Client: My target is ribonuclease H from Austropuccinia psidii MF-1, and the site mixes aromatic and aliphatic side chains with charged groups and loops. How does a small helical binder cover the greasy parts without burying polar groups that have no partner? I start from an 84-residue minibinder.

Target sequence: MQHTIPPWADPLPAPRNLSTPKEEAEKIIKTQLQEELNNNSLIMFTDGSLMEGSKAGATVYAPHTHLTLKIHLGQGKTITNYETELTALWFAATTAQAKLNPTQTEWSGLAIFSDSQAALKAICRPTAKSKAQHLCLKIYKTLTALRERRTLTLYWCPGHSNVPENEKVDILAKQAADNHPTSIQDTLPQSLSRLYQTTKKRL

Starting binder: LKAKLIREVRKMYLDLSKFMRNALKNMSEKDKLQTRVAIFMAMGFSEEEAKKLAAEIAARRAANGDDDEEEEKELEAEEAAEEQ

Here is the predicted structure of the unmutated complex.
């Protein structure tokens, strides 16, 4: 089965900040966060971690909803840091789909931050080559559908750039890699019926 | 839970399972269950529903030897039969 977008399909908009110097990131991203808040966006930070002993984790952090998702990805030499970053992005897209009902929403937009340029580029235009291409296509399709009714902006945030939200998501990803049980903390209502309604209609 | 919804949940889990195959293979059944519950809660299910889905997926995966390729074949066959 082909795991790429068709040649005629539009890619997702290119991630912002790809050329942003690390020294300027704090100021630029602070402004971008304020713009997204003014747009009433759901703001999510993502990060993956691959630690010594091949311990892997992924996390999603939405600072204005108190959502914290930590996923332990196990141990062993079967997952790369790139794949942990993609997993974090997959969880962010999936969570956004659950919270941004296609027919009603509290949010006008979605902003997703990652420190992995490679993962961000791959979900914008999935290709036939990378070992997680199937996952990239799933993320692309989910975000493309969400974008039909909401703004979507993908942001690169350089690592260790004094952006508090990115520093927190980095800590959470390392905790997920060390902590065996996967966990979720979410103070926003989740709507099972919204997911059911979408699934039932398509099926 | 409805069969169509269960099938969609199985597809979503299968995508992640193929990606994390060796990590999941090395977990105890208890740890797999906890991981599945958290994954389904991230997908928007309540904790109660996530536990039911995780148990149903565990039972089905036990029946097919926890084999991603066999699960994929079963899903394809079920979709073909339902479309008729």
């Amino acid at each position: 089965m082909q795991h790429t977008i068709p040649p005629w399909a539009d890619p997702l908009p290119a991630p912002r900040n790809l050329s942003t110097p690390k020294e300027e990131a704090e100021k630029i991203i602070k402004t971008q966060l304020q713009e997204e808040l003014n747009n009433n966006s759901l703001i999510m930070f993502t990060d993956g971690s691959l630690m010594e002993g091949s311990k892997a984790g992924a996390t999603v952090y939405a600072p204005h909803t108190h959502l914290t998702l930590k996923i332990h990805l196990g141990q062993g030499k079967t997952i790369t840091n790139y794949e942990t970053e993609l997993t974090a992005l997959w969880f962010a897209a999936t969570t956004a789909q659950a919270k941004l009902n296609p027919t009603q929403t509290e949010w006008s937009g979605l902003a997703i931050f990652s420190d992995s340029q490679a993962a961000l580029k791959a979900i914008c235009r999935p290709t036939a080559k990378s070992k997680a291409q199937h996952l990239c296509l799933k993320i692309y399709k989910t975000l493309t559908a969400l974008r039909e009714r909401r703004t979507l902006t993908l942001y690169w945030c350089p690592g260790h750039s004094n952006v508090p939200e990115n520093e927190k998501v980095d800590i959470l990803a390392k905790q997920a890699a060390d902590n065996h049980p996967t966990s979720i903390q979410d103070t926003l209502p989740q709507s099972l019926s919204r997911l059911y309604q979408t699934t039932k209609k398509r099926l | 839970l409805k069969a169509k919804l269960i099938r969609e949940v199985r597809k979503m889990y299968l995508d992640l399972s193929k990606f994390m195959r060796n990590a999941l293979k090395n977990m105890s059944e208890k740890d797999k269950l906890q991981t599945r519950v958290a994954i389904f809660m991230a997908m928007g299910f309540s904790e109660e529903e996530a536990k039911k889905l995780a148990a149903e997926i565990a039972a089905r995966r036990a029946a097919n030897g926890d084999d991603d390729e066999e699960e994929e074949k079963e899903l394809e066959a079920e979709e073909a039969a339902e479309e008729q």

Consultant: That depends on the size and chemistry of each side chain. All the structures and binding effects here come from computation, not measurement.

In the starting model, the binder's first helix sets L16 against target W90 and F91, F19 against target E83, A132 and L135, and M20 against target L73. Binder D15 forms a salt bridge with target K138. From the second helix, I39 and A42 meet target F91, M43 meets target T94, and M41 meets target I184. This design is the current lead, and each variant is compared with whichever design leads at the time.

Client: Does A38E bring about stronger predicted binding than the current lead?

Consultant: No, predicted binding weakens greatly. Binder A38, in the second helix, rests against target T182. With glutamate there, the model cannot place the binder reliably, so the new contacts are unknown. A long, charged side chain may be hard to accommodate where a methyl group sat.

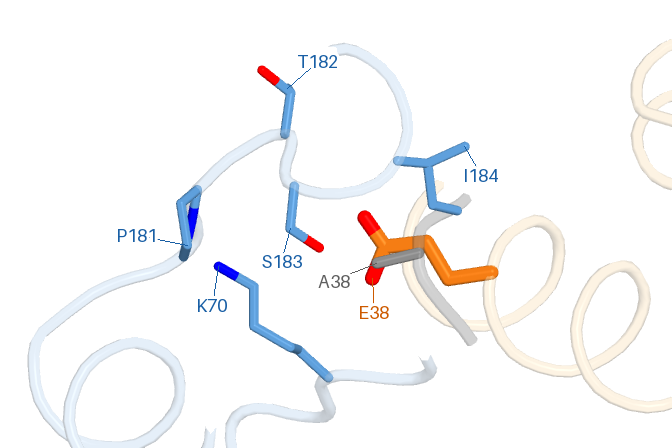
A38E near target K70 and P181 through I184, with the old side chain in gray, the new one in orange and target residues in blue. Throughout, dashed lines are the polar contacts of just the one model drawn; the text follows the consensus of the predictions, so the two can differ.

Client: Is the D15E variant modelled to bind the target more tightly?

Consultant: No, it is predicted to bind much more weakly. Glutamate keeps the charge that lets binder D15 pair with target K138, yet the variant has no dependable binding arrangement. I infer that charge alone is not enough, and that the extra methylene may put the carboxylate in an awkward place.

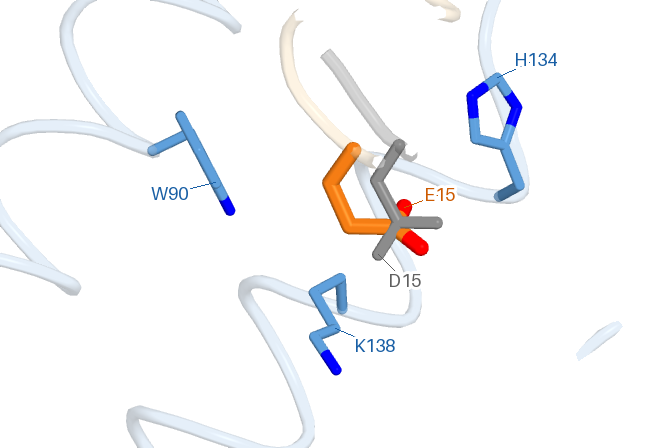
D15E with target W90, H134 and K138.

Client: Is K2V expected to increase affinity?

Consultant: No, a decrease is expected. Binder K2, at the start of the first helix, has no lasting contact with the target, and the variant's placement is uncertain, so contacts do not explain the loss. Valine does remove a charge and suits helices less well than lysine, but either cause is conjecture.

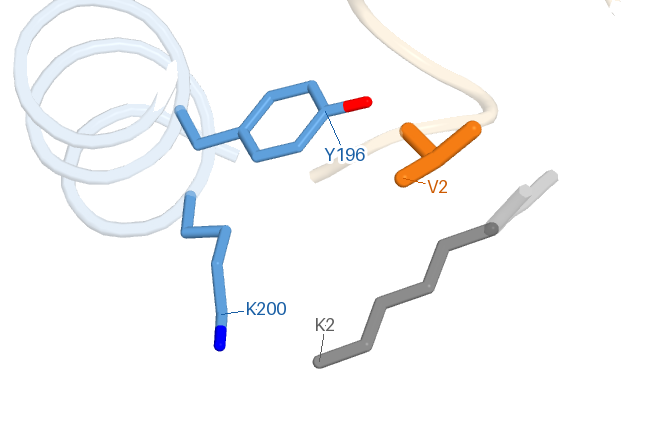
K2V laid onto the earlier design's pose, with target Y196 and K200.

Client: Which better describes L1F in the predictions, a stronger binder or a weaker one?

Consultant: Neither; it is predicted to bind about equally. Binder L1, at the tip of the chain, only grazes target Y196, and phenylalanine finds no persistent partner. An aromatic ring seems to add little on a terminus that is hardly engaged. The starting design stays the current lead.

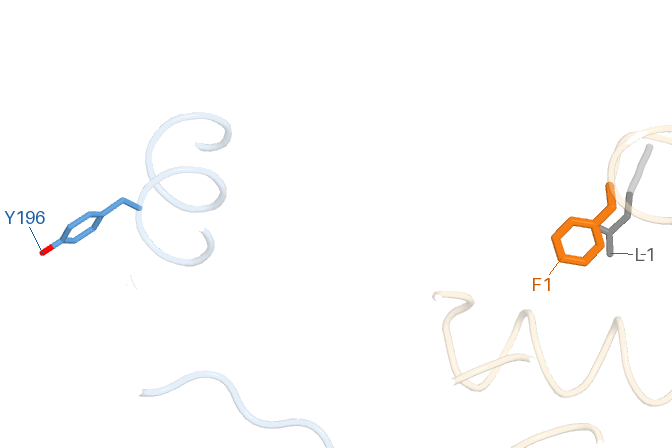
L1F with target Y196.

Client: I'm thinking about G44Q. Worth it?

Consultant: Probably not; binding is predicted to fall. Binder G44 lies in the loop after the second helix and brushes target A98, Q190 and S191. With glutamine, no trustworthy pose emerges. Glycine can take backbone angles that other residues resist, and it needs almost no room, so the loop may depend on either property.

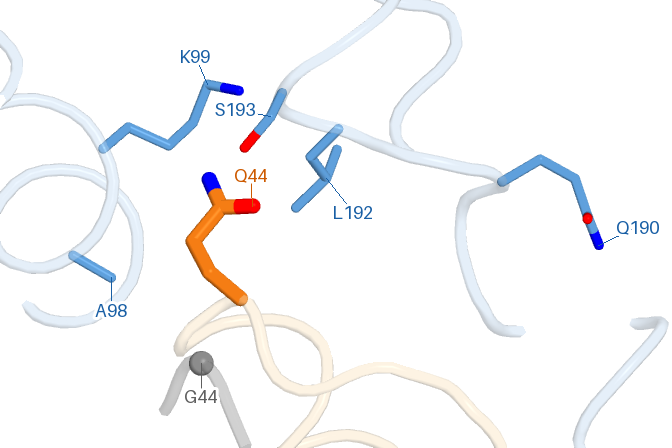
G44Q with target A98, K99, Q190, L192 and S193.

Client: What's the predicted effect of A38T on binding?

Consultant: Positive. Binder A38 touches target T182, whereas threonine, with a shift in the binder's position, also reaches target S183 and I184. Its short, branched, uncharged side chain plausibly fills space along this stretch without the length and charge of glutamate. A38T is carried forward as the current lead.

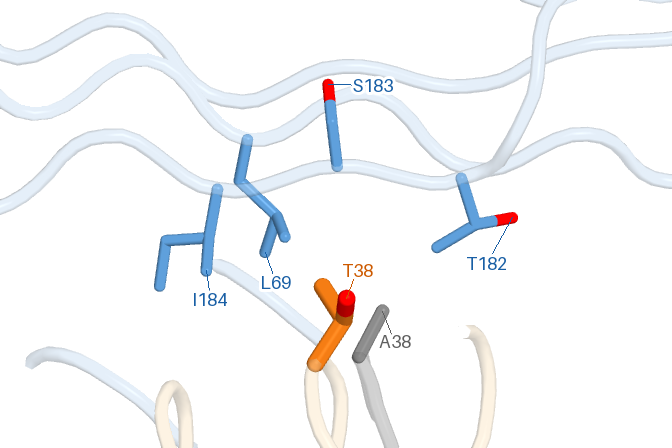
A38T with target L69, T182, S183 and I184.

Client: Does adding L16D bring about stronger predicted binding?

Consultant: No, the prediction is weaker binding. Binder L16, in the first helix, lies against the rings of target W90 and F91. The aspartate variant settles into no convincing pose. The likely reason is that it gives up a well-fitting nonpolar surface and brings a carboxylate, which is costly to strip of water, up to an aromatic patch.

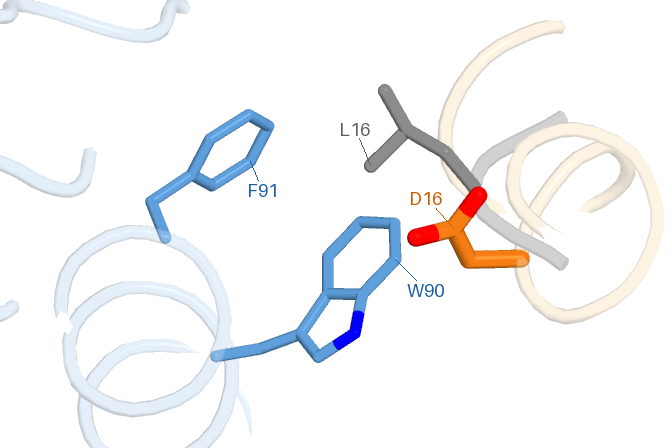
L16D laid onto the earlier design's pose, with target W90 and F91.

Client: Is the L24R variant modelled to bind more tightly than the current lead?

Consultant: Yes, it is predicted to bind far more tightly. Binder L24, in the first helix, has no consistent target partner. Arginine reaches over and hydrogen bonds to the backbone of target H72 and L73. Its long chain ends in a guanidinium group, a good donor for backbone carbonyls, so it can use a strand that leucine leaves alone.

The binder also repositions. Its M12 picks up target F91, its D15 picks up W90 and its M20 picks up I79, while its F19 leaves target I79 and its N22 leaves T78. The gain may therefore come from the new seating as well as the hydrogen bonds. A38T+L24R becomes the current lead.

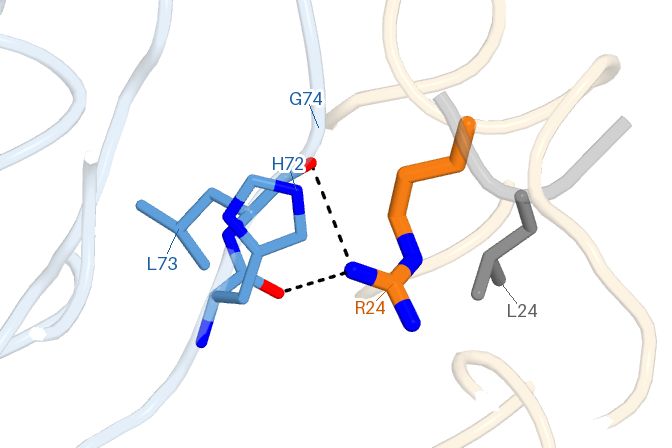
L24R with target H72, L73 and G74, the old binder laid onto the new pose.

Client: Is L16F expected to increase affinity?

Consultant: No, a large decrease is expected. In the current lead, binder L16 contacts target W90. Phenylalanine adds target L73 and F91, but the binder moves. Although its N22 regains target T78, its A23 loses target G74 and Q75, including a backbone-to-backbone hydrogen bond with Q75. The ring may wedge the helix out of place. Together with L16D, this suggests that the position needs a nonpolar side chain of about leucine's size.

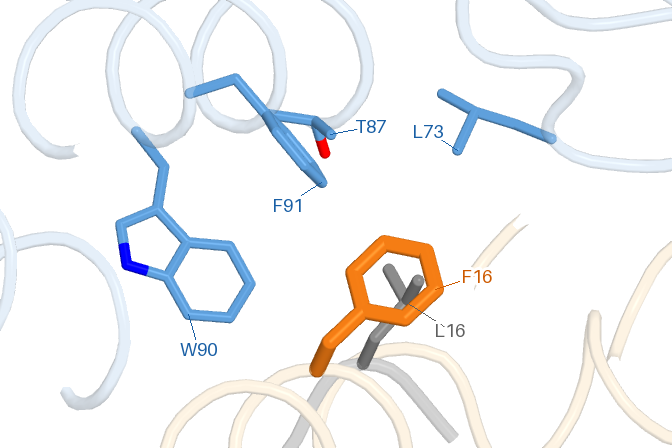
L16F with target L73, T87, W90 and F91.

Client: Which better describes M12R in the predictions, stronger or weaker?

Consultant: Much weaker, as modelled. Binder M12, in the first helix, lies across target W90, F91 and T94. Arginine trades that packing for a hydrogen bond to target Q97. The pose changes too: binder L16, N22 and M27 find contacts, but binder D15 loses target W90, binder M20 loses target I79, and the backbone bond from binder A23 to target Q75 breaks. Flexible, nonpolar methionine appears to suit this aromatic surface in a way that a new polar contact cannot make up for.

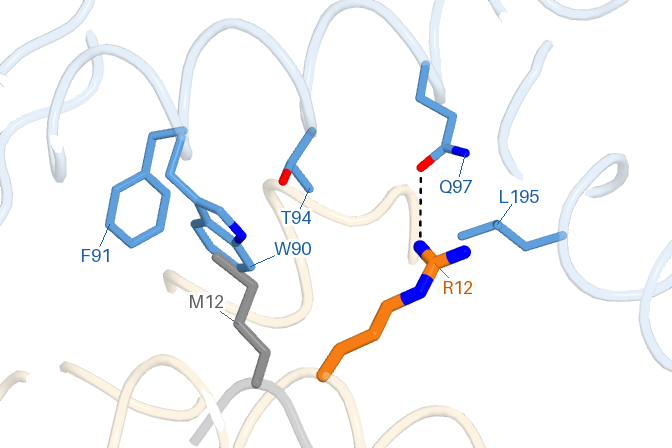
M12R with target W90, F91, T94, Q97 and L195.

Client: I'm considering A23I. Worth it?

Consultant: Probably not; binding is predicted to fall steeply. Binder A23, late in the first helix, nestles against target G74, Q75 and I79, close enough for that backbone bond. Isoleucine keeps only I79. As the binder shifts, its N26 and M27 meet target G76 and L73, but its M12 comes off target W90 and F91, and its F19 comes off E83. Extra bulk probably prevents the two backbones from approaching, with effects well along the helix.

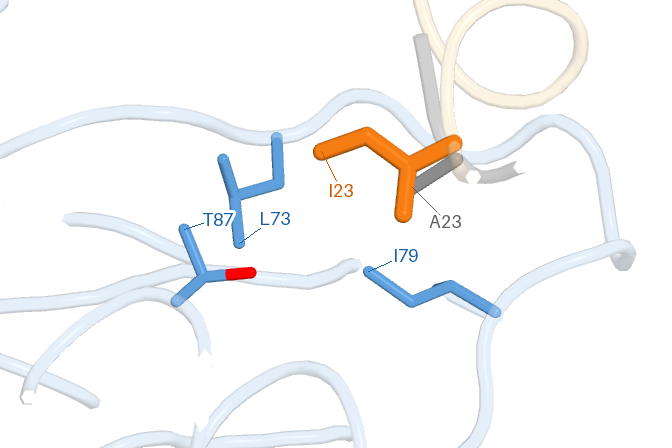
A23I with target L73, I79 and T87, the old binder laid onto the new pose.

Client: What's the predicted effect of D15L?

Consultant: Negative, and strongly so. Leucine still touches target W90 and K138, as binder D15 does, and binder L16 even gains target F91. What disappears is the salt bridge to K138, the likeliest source of the loss. Since glutamate also fares poorly, the position seems to need both aspartate's charge and its short reach.

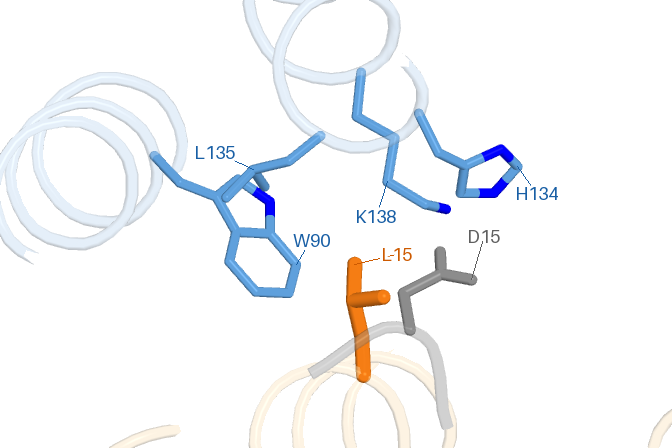
D15L with target W90, H134, L135 and K138.

Client: Does reverting with T38A bring about stronger predicted binding?

Consultant: No, predicted binding weakens sharply. In the current lead, binder T38 sits against target L69 and T182. Alanine only skims those and target K70 and I71. The binder shifts, gaining contacts through its E8, L16 and A42, while its M12 loses target W90, its F19 loses A132 and its A23 loses packing against Q75. So threonine still matters with R24 present, perhaps because filling this gap helps seat both helices.

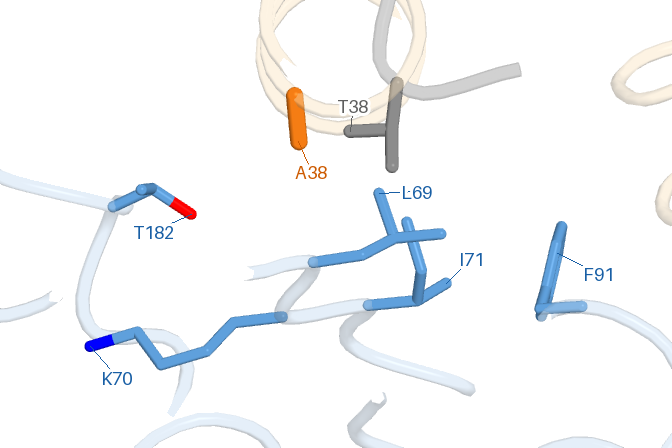
T38A with target L69, K70, I71, F91 and T182.

Client: Is the A23Y variant modelled to bind more tightly?

Consultant: No, its predicted binding is far weaker. Tyrosine touches target L73 but gives up alanine's contacts with target G74, Q75 and I79, along with the backbone bond. Neighboring binder R24 also loses its hydrogen bond to target H72. As with isoleucine, the side chain looks too large for such a close approach.

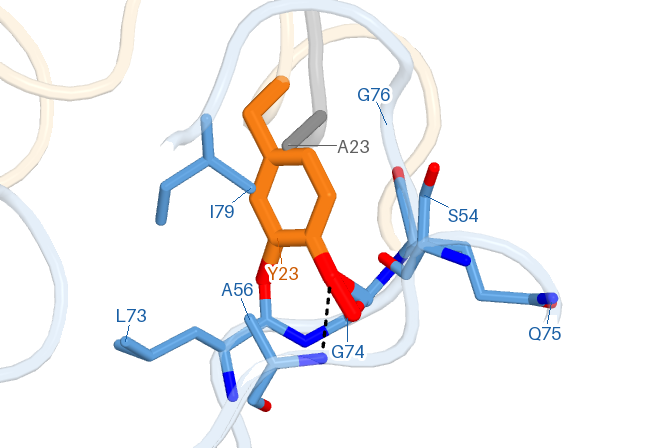
A23Y with target L73, G74, Q75, G76 and I79.

Client: Is A23V expected to increase affinity?

Consultant: No, a large decrease is expected. Of the target partners of binder A23, valine retains only I79, and the backbone bond to Q75 goes. The binder moves, separating its M12 from target F91, its M20 from L73 and its R24 from H72. Even this modest enlargement seems too much. Valine and isoleucine are both branched near the backbone, but tyrosine is not, so size is the better shared explanation.

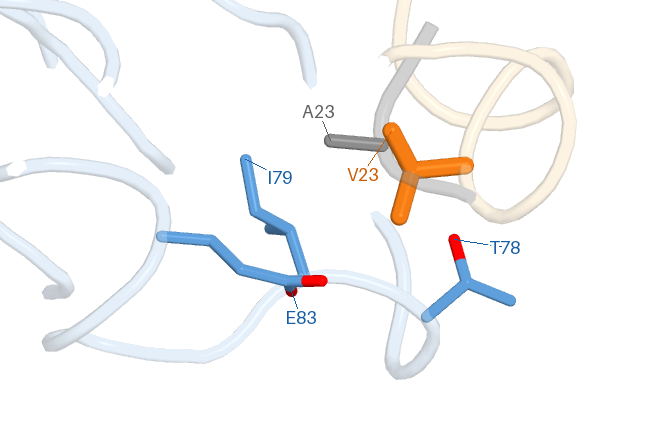
A23V with target T78, I79 and E83, the old binder laid onto the new pose.

Client: Which design comes out best overall?

Consultant: A38T+L24R. It is predicted to bind far better than the starting design, and its modelled interface is a confident one.

Final binder: LKAKLIREVRKMYLDLSKFMRNARKNMSEKDKLQTRVTIFMAMGFSEEEAKKLAAEIAARRAANGDDDEEEEKELEAEEAAEEQ

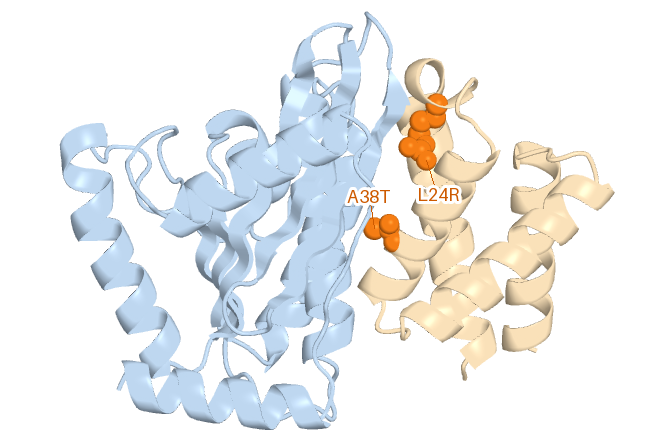
The whole final complex, with the target in pale blue, the binder in pale orange and the side chains that differ from the start as orange spheres.

Client: So what does this target want from a binder?

Consultant: The predictions favor moderately sized nonpolar side chains on the target's W90 and F91 patch, namely binder M12 and L16. Around it they favor well-placed polar partners: binder D15 for target K138, and binder R24 for the backbone of target H72 and L73. They also favor a tiny side chain at binder position 23, letting the backbone meet target Q75, and threonine at binder position 38, between target L69 and T182.

Binder F19, M20, I39, M41 and M43 supply further packing, and binder D31 and Q34 hydrogen bond to target N179 and T182, though no variant tests these positions.

On the binder, the predictions argue against charge at 12, 16 or 38, a phenylalanine ring at 16, anything larger than alanine at 23, and lengthening or neutralizing D15. K2 and G44 also look best left alone. Above all, they disfavor gaining local contacts at the cost of the backbone hydrogen bonds along target H72 to Q75.